Student: The target is a DUF2087 domain-containing protein from Bacillota.

Target sequence: MSTTELYFEIEKFQDSEGRLTLFPAKRRNKIISLFYLATKFEADVIYTEKQINEIIEANHTFQDKWLLRRELINLGLLCRLTDGSEYWLSKEPPLIENLLL

Starting binder: SKEEIIEKNEKIIKKLKRHYRLVEALEKSPIGEQLLEAILMEAGVSEEEAKKLAKDPKIQKKLKEKRERLEKLIEEHAKIVEEASQ

Predicted structure:
């Protein structure tokens, strides 16, 4: 497959500012959308809960940052301390091939 | 007309910006390789080939070149809109 033939199906769920415009219903699209959202966080940064919420809020349009944060944590892309004081991008994210089965 | 030129170019800019944001994420994010792997697998590429392509330096170079080309195109269309607005 040439790079000129890459199809970015995920783009139909984005606006021109790179924000998610909906949370896809199909599981594979949900996972890809969550990985895309995770690209908005920096490696080796410790975030507060407020900072995480602000980044998620800035990167979607459907006013459901709590859903998106929960999904990021459940998928293993975002990590936190149990008291919620520190959040960080997982250094060992789940293997995508295991998720897409 | 000026209005038609502005509208046409603004629509082009919107499409280019969507591509730009995705390519930027694929190129620069610490998980960009995994995102590219996921996109390739959704498009029907086998697991082994998708992992190989996502790490291929030629592919990484093409992502950078594509992002840079998109940036130039966005600037050119924005200039057309600016000039038509005067």
């Amino acid at each position: 497959m040439s790079t000129t033939e890459l199809y970015f199906e995920i783009e139909k769920f984005q606006d021109s500012e790179g924000r998610l415009t909906l949370f896809p219903a199909k599981r594979r699209n949900k996972i890809i959308s969550l990985f895309y959202l995770a690209t908005k966080f920096e490696a080796d940064v410790i975030y507060t809960e407020k900072q995480i919420n602000e980044i998620i809020e800035a990167n979607h349009t459907f006013q459901d940052k709590w859903l998106l944060r929960r999904e990021l944590i459940n998928l293993g892309l975002l990590c936190r301390l149990t008291d919620g004081s520190e959040y960080w991008l997982s250094k060992e994210p789940p293997l995508i091939e295991n998720l897409l089965l | 007309s000026k209005e038609e030129i502005i509208e046409k170019n603004e629509k082009i800019i919107k499409k280019l910006k969507r591509h730009y944001r995705l390519v930027e994420a694929l190129e620069k994010s610490p998980i960009g390789e995994q995102l590219l792997e996921a996109i390739l697998m959704e498009a029907g590429v086998s697991e082994e080939e998708a992992k190989k392509l996502a790490k291929d330096p030629k592919i990484q170079k093409k992502l950078k070149e594509k992002r840079e080309r998109l940036e130039k195109l966005i600037e050119e269309h924005a200039k057309i809109v600016e000039e038509a607005s005067q």

All structures and binding effects here are predicted, not measured.

The first step changes binder arginine 18 to lysine, histidine 19 to isoleucine and glutamate 37 to leucine. Is predicted binding better, worse or the same?

Tutor: About the same, so the start remains the running best. Lys18 gains a backbone hydrogen bond with target Gln14, Ile19 loses histidine's bond to target Glu11, and Leu37 removes a negative charge beside target Glu97. These effects may cancel.

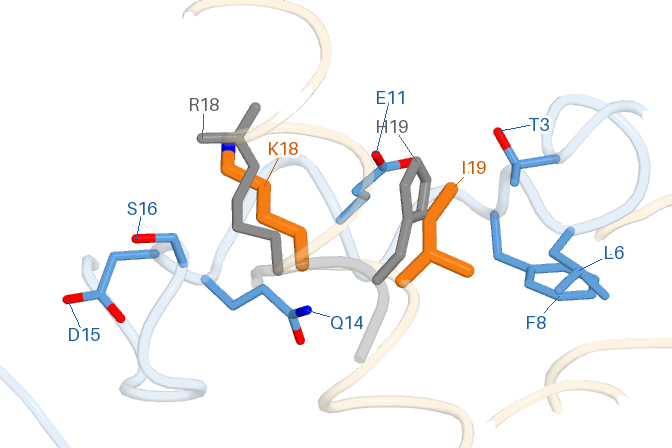
Arginine 18 to lysine and histidine 19 to isoleucine near target Glu11 and Gln14, with old side chains gray, new ones orange and target residues blue. The close-ups each come from a single predicted structure, whose polar contacts are dashed; a bond that most other predictions lack is treated as absent in the text.

Student: With alanine 43 to methionine, predicted binding matches the running best. True or false?

Tutor: True, roughly. Alanine grazes target Met1, while methionine reaches target Phe8, apparently to little benefit.

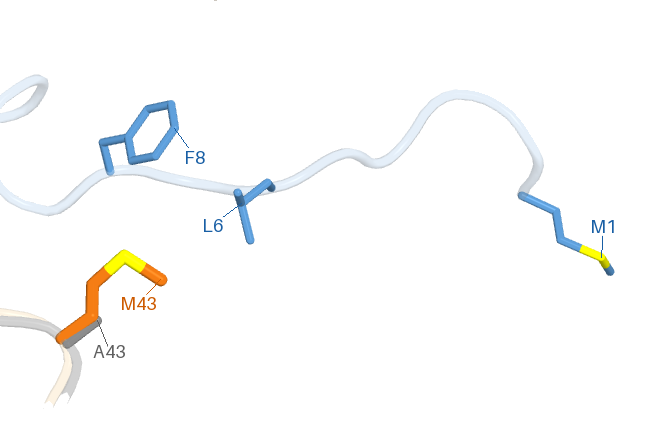
Alanine 43 to methionine near target Met1 and Phe8.

Student: What happens with tyrosine 20 to methionine, arginine 21 to lysine and leucine 22 to lysine?

Tutor: Predicted binding deteriorates sharply, with no reliable placement of the binder. Leu22 lay against target Phe8, Ile10 and Tyr36, where a charge may be unwelcome, but the three substitutions cannot be separated.

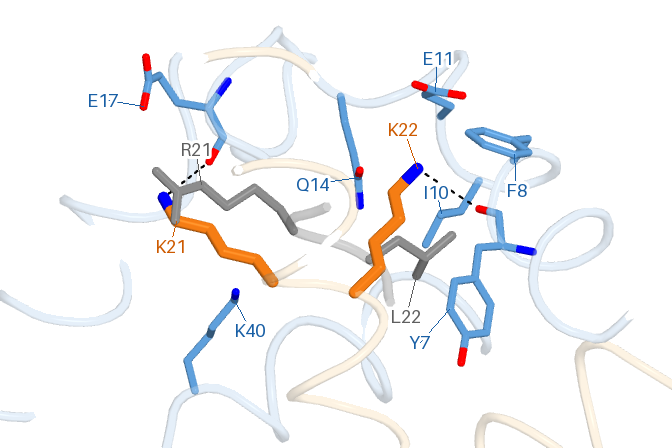
Arginine 21 and leucine 22 to lysine near target Phe8, Ile10 and Glu17.

Student: Are proline 30 to leucine, isoleucine 31 to threonine and alanine 43 to tyrosine together better, worse or the same?

Tutor: Far worse in the prediction, and the docking is uncertain. Ile31 covered target Phe35, Ala38 and Thr39. Smaller, polar threonine might cover them poorly, though the other substitutions could be responsible.

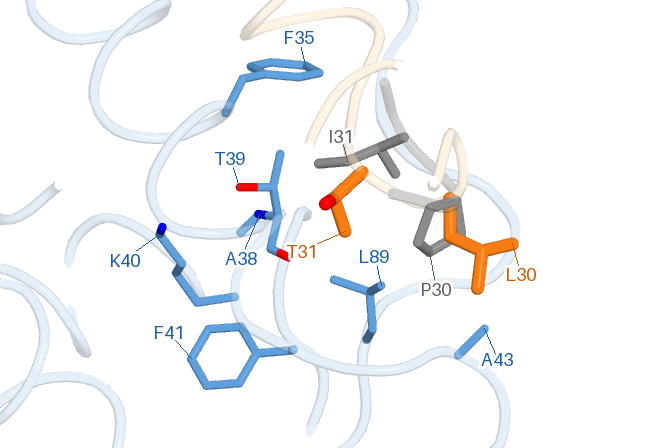
Proline 30 to leucine and isoleucine 31 to threonine, overlaid on the earlier pose near target Phe35 and Thr39.

Student: Alanine 25 to methionine leaves predicted binding level. True or false?

Tutor: False; it is worse. Ala25, in the binder's first helix, rests on target Tyr36 and Thr39. Methionine also reaches target Tyr7, but the binder sits differently, suggesting too little room.

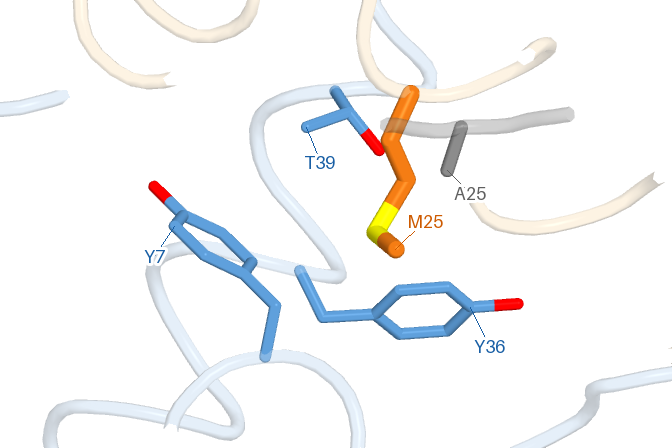
Alanine 25 to methionine near target Tyr7, Tyr36 and Thr39.

Student: What does leucine 22 to histidine do?

Tutor: Binding probably deteriorates, and no dependable pose emerges. A rigid ring may fit badly in leucine's place among target Phe8, Ile10, Glu11 and Tyr36.

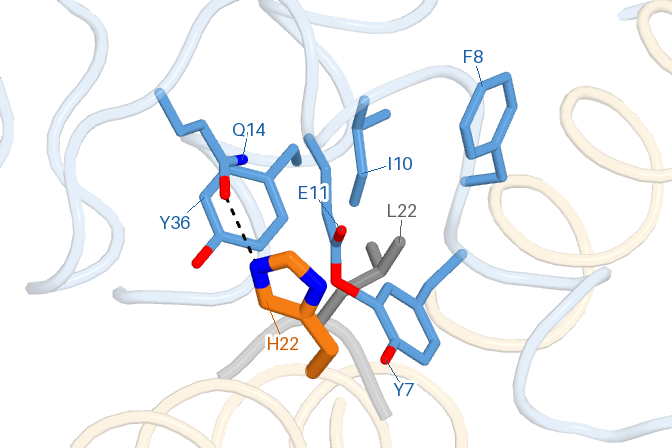
Leucine 22 to histidine near target Phe8, Ile10, Glu11 and Tyr36.

Student: How do leucine 35 to methionine, valine 45 to threonine and glutamate 47 to aspartate compare with the running best?

Tutor: Predicted binding is far worse, without a trustworthy arrangement. The original residues touched target Phe35 and Tyr36, Met1, and Glu97, respectively. Disturbing Leu35's fit against those aromatic rings is one possible cause.

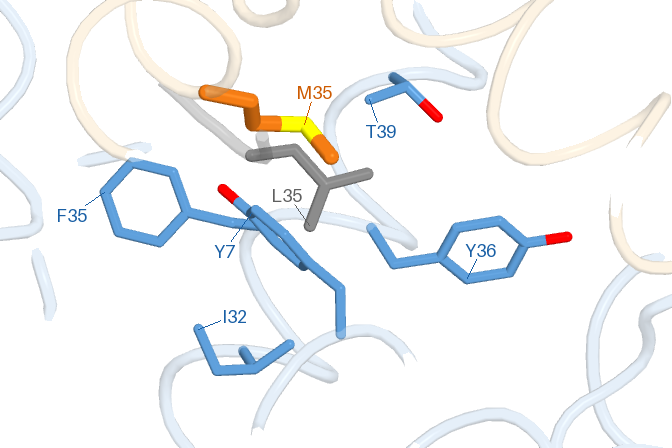
Leucine 35 to methionine near target Phe35 and Tyr36.

Student: Leucine 22 to asparagine makes no predicted difference. True or false?

Tutor: False; it is far better and becomes the running best. Asn22 keeps contact with target Ile10 and hydrogen-bonds to target Glu11 and Gln14, while binder Arg18 gains a salt bridge to Glu11. A compact amide seems to satisfy polar neighbours that leucine cannot, in a space that histidine may not fit.

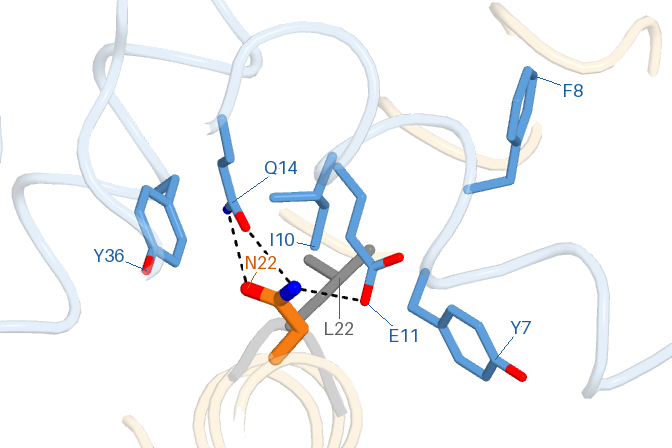
Leucine 22 to asparagine near target Ile10, Glu11 and Gln14.

Student: What follows from adding glutamate 42 to lysine, glutamate 47 to asparagine and lysine 51 to arginine?

Tutor: Binding probably improves, and all three join the running best. Glu42 and Glu47 sat near like charges, target Glu9 and Glu97. Lys42 trades a salt bridge with target Lys26 for one with Glu9, Asn47 hydrogen-bonds to Glu97, and Arg51 preserves the bridge to Glu97. Reduced repulsion plausibly helps, though the credit cannot be divided.

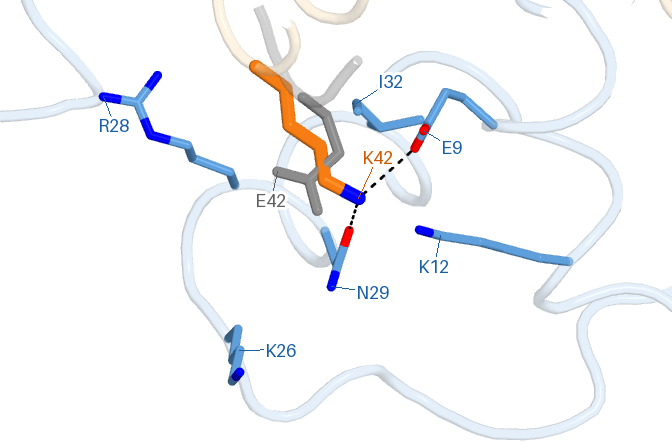
Glutamate 42 to lysine near target Glu9, Lys26 and Arg28.

Student: Is glutamate 37 to leucine alone better, worse or the same?

Tutor: Worse, by prediction. Either side chain rests on target Ile96, but binder Asn47 loses its hydrogen bond to target Glu97, which may account for the decline.

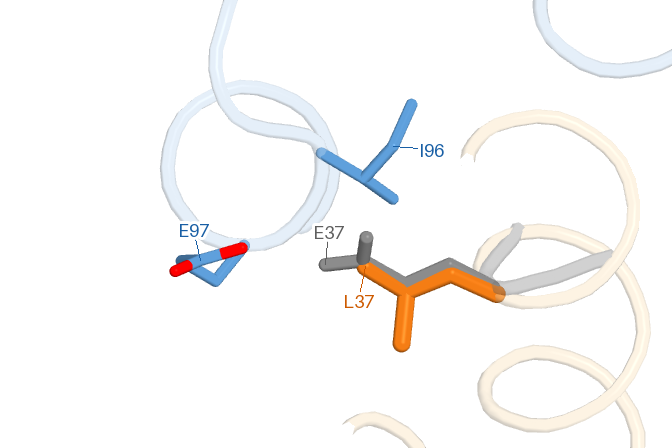
Glutamate 37 to leucine near target Ile96 and Glu97.

Student: Leucine 40 to phenylalanine is expected to bind like the running best. True or false?

Tutor: True, approximately, so leucine stays. The ring makes fuller contact with target Met1 and Leu6, which leucine only brushes, but extra bulk here seems to add little.

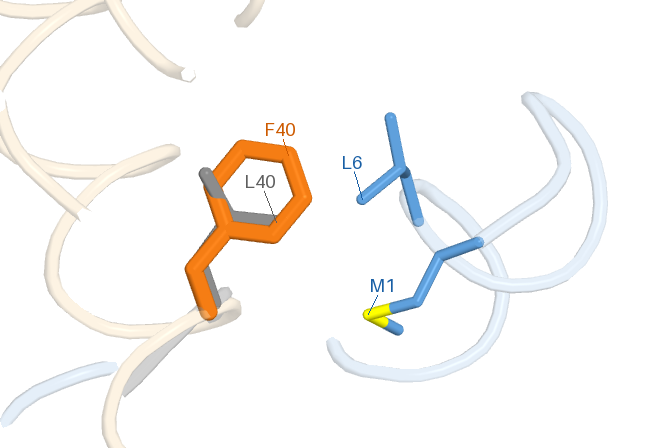
Leucine 40 to phenylalanine near target Met1 and Leu6.

Student: What happens when histidine 19 to isoleucine accompanies glutamate 37 to leucine?

Tutor: Binding probably improves, making this the running best. Ile19 gives up the hydrogen bond to target Glu11 and only skims the surface, while Leu37 lies against target Glu97. Binder Lys17 gains a salt bridge with target Glu17, and binder Arg18 a backbone hydrogen bond with target Ser16. Since Leu37 alone was unfavorable, Ile19 makes the difference here, perhaps by letting the first helix settle differently.

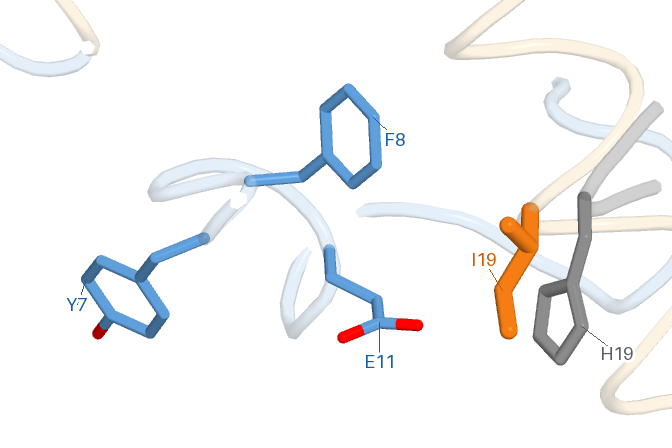
Histidine 19 to isoleucine near target Tyr7, Phe8 and Glu11.

Student: Is glutamine 34 to leucine better, worse or the same?

Tutor: The prediction is far worse. Gln34, in the binder's second helix, touches target Phe35, Leu95 and Ile96 and hydrogen-bonds to Ile96's backbone. Leucine touches target Phe35 and Pro93 but cannot form that bond. The binder shifts and loses its new links to target Ser16 and Glu17, suggesting that glutamine anchors it.

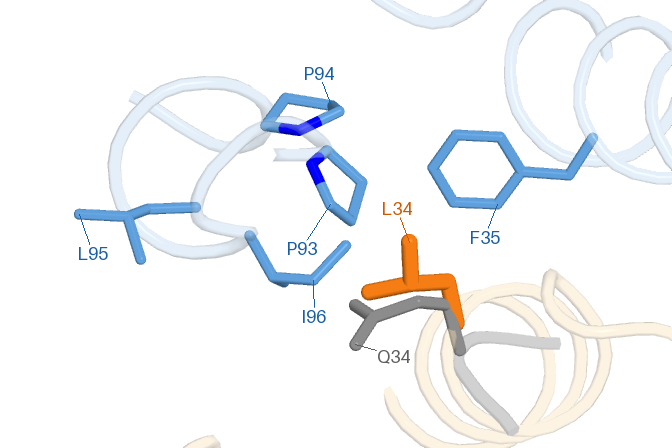
Glutamine 34 to leucine near target Phe35, Pro93 and Ile96.

Student: Leucine 63 to lysine leaves predicted binding unchanged. True or false?

Tutor: False; it is far worse, with no convincing pose. Leu63 hardly reaches target Leu6, so contacts don't explain this. Lysine might disrupt the binder's own core.

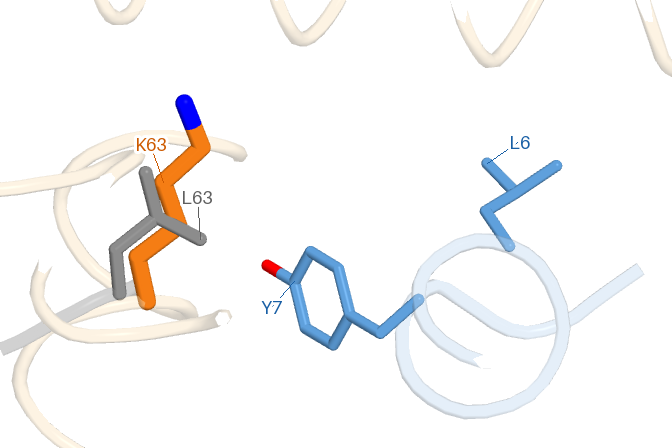
Leucine 63 to lysine near target Leu6 and Tyr7.

Student: What comes of lysine 28 to tyrosine, leucine 40 to alanine and lysine 62 to leucine?

Tutor: Binding probably deteriorates. Lys28, in a binder loop, bonded to target Thr39's backbone and paired with target Glu42, while Leu40 touched target Met1. Neither replacement holds a lasting contact, and Leu62 merely grazes target Thr3. Either loss could matter.

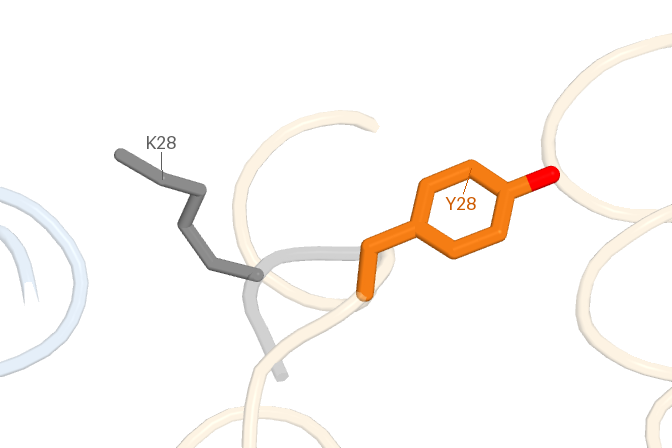
Lysine 28 to tyrosine, with the earlier binder overlaid on the new pose and no target residue close enough to draw.

Student: Is alanine 25 to histidine better, worse or the same?

Tutor: Far worse in predicted binding, and the binder cannot be placed reliably. As with methionine, the likely trouble is crowding against target Tyr36 and Thr39.

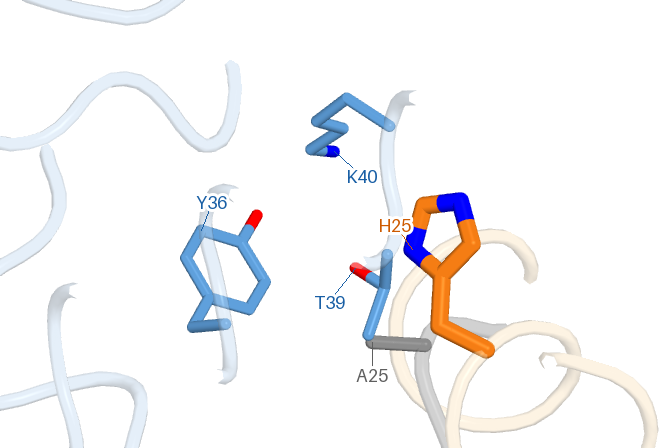
Alanine 25 to histidine near target Tyr36, Thr39 and Lys40.

Student: Reverting asparagine 22 to leucine and arginine 51 to lysine keeps predicted binding level. True or false?

Tutor: False; it is far worse. Lys51 still pairs with target Glu97, whereas Leu22 touches target Ile10 and Tyr36 but loses the hydrogen bond to target Gln14. Given asparagine's earlier solo effect, position 22 is the likelier cause.

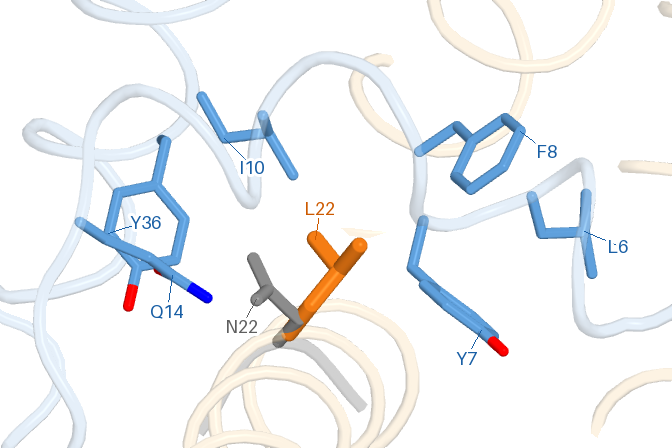
Asparagine 22 to leucine near target Ile10, Gln14 and Tyr36.

Student: Which design is best overall?

Tutor: The one carrying Ile19, Asn22, Leu37, Lys42, Asn47 and Arg51. It is predicted to bind far better than the start, with a confidently modelled interface.

Final binder: SKEEIIEKNEKIIKKLKRIYRNVEALEKSPIGEQLLLAILMKAGVSNEEARKLAKDPKIQKKLKEKRERLEKLIEEHAKIVEEASQ

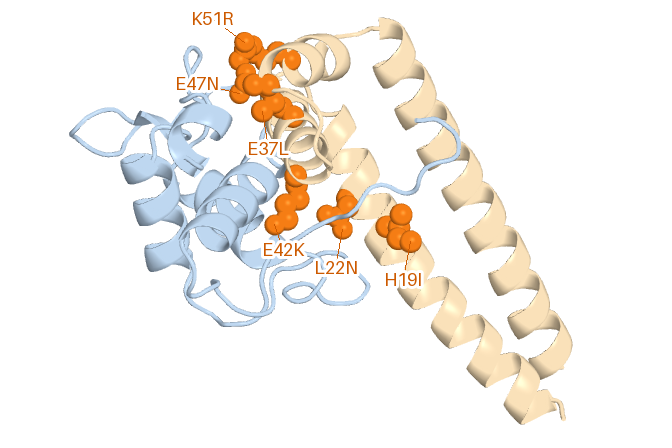
The final complex, target pale blue and binder pale orange, with side chains that differ from the start as orange spheres.

Student: What does this target want from a binder?

Tutor: The predictions favor well-placed polar groups around a close hydrophobic fit. The clearest preferences are binder Asn22 bonding to target Gln14, binder Gln34 bonding to target Ile96's backbone, and a small residue at 25 against target Tyr36 and Thr39. Binder Ile31 and Leu35 cover target Phe35, though neither is varied alone.

The target's acidic residues appear to suit positive partners: binder Lys17 for Glu17, Arg18 for Glu11, Lys28 for Glu42, Lys42 near Glu9 and Arg51 for Glu97. Leu37 is favored only alongside Ile19, and even that pair depends on the surrounding sequence.

Larger hydrophobic residues at binder positions 40 and 43 bring no clear predicted gain. The predictions argue against bulk at 25, leucine or histidine at 22, leucine at 34 and lysine at 63.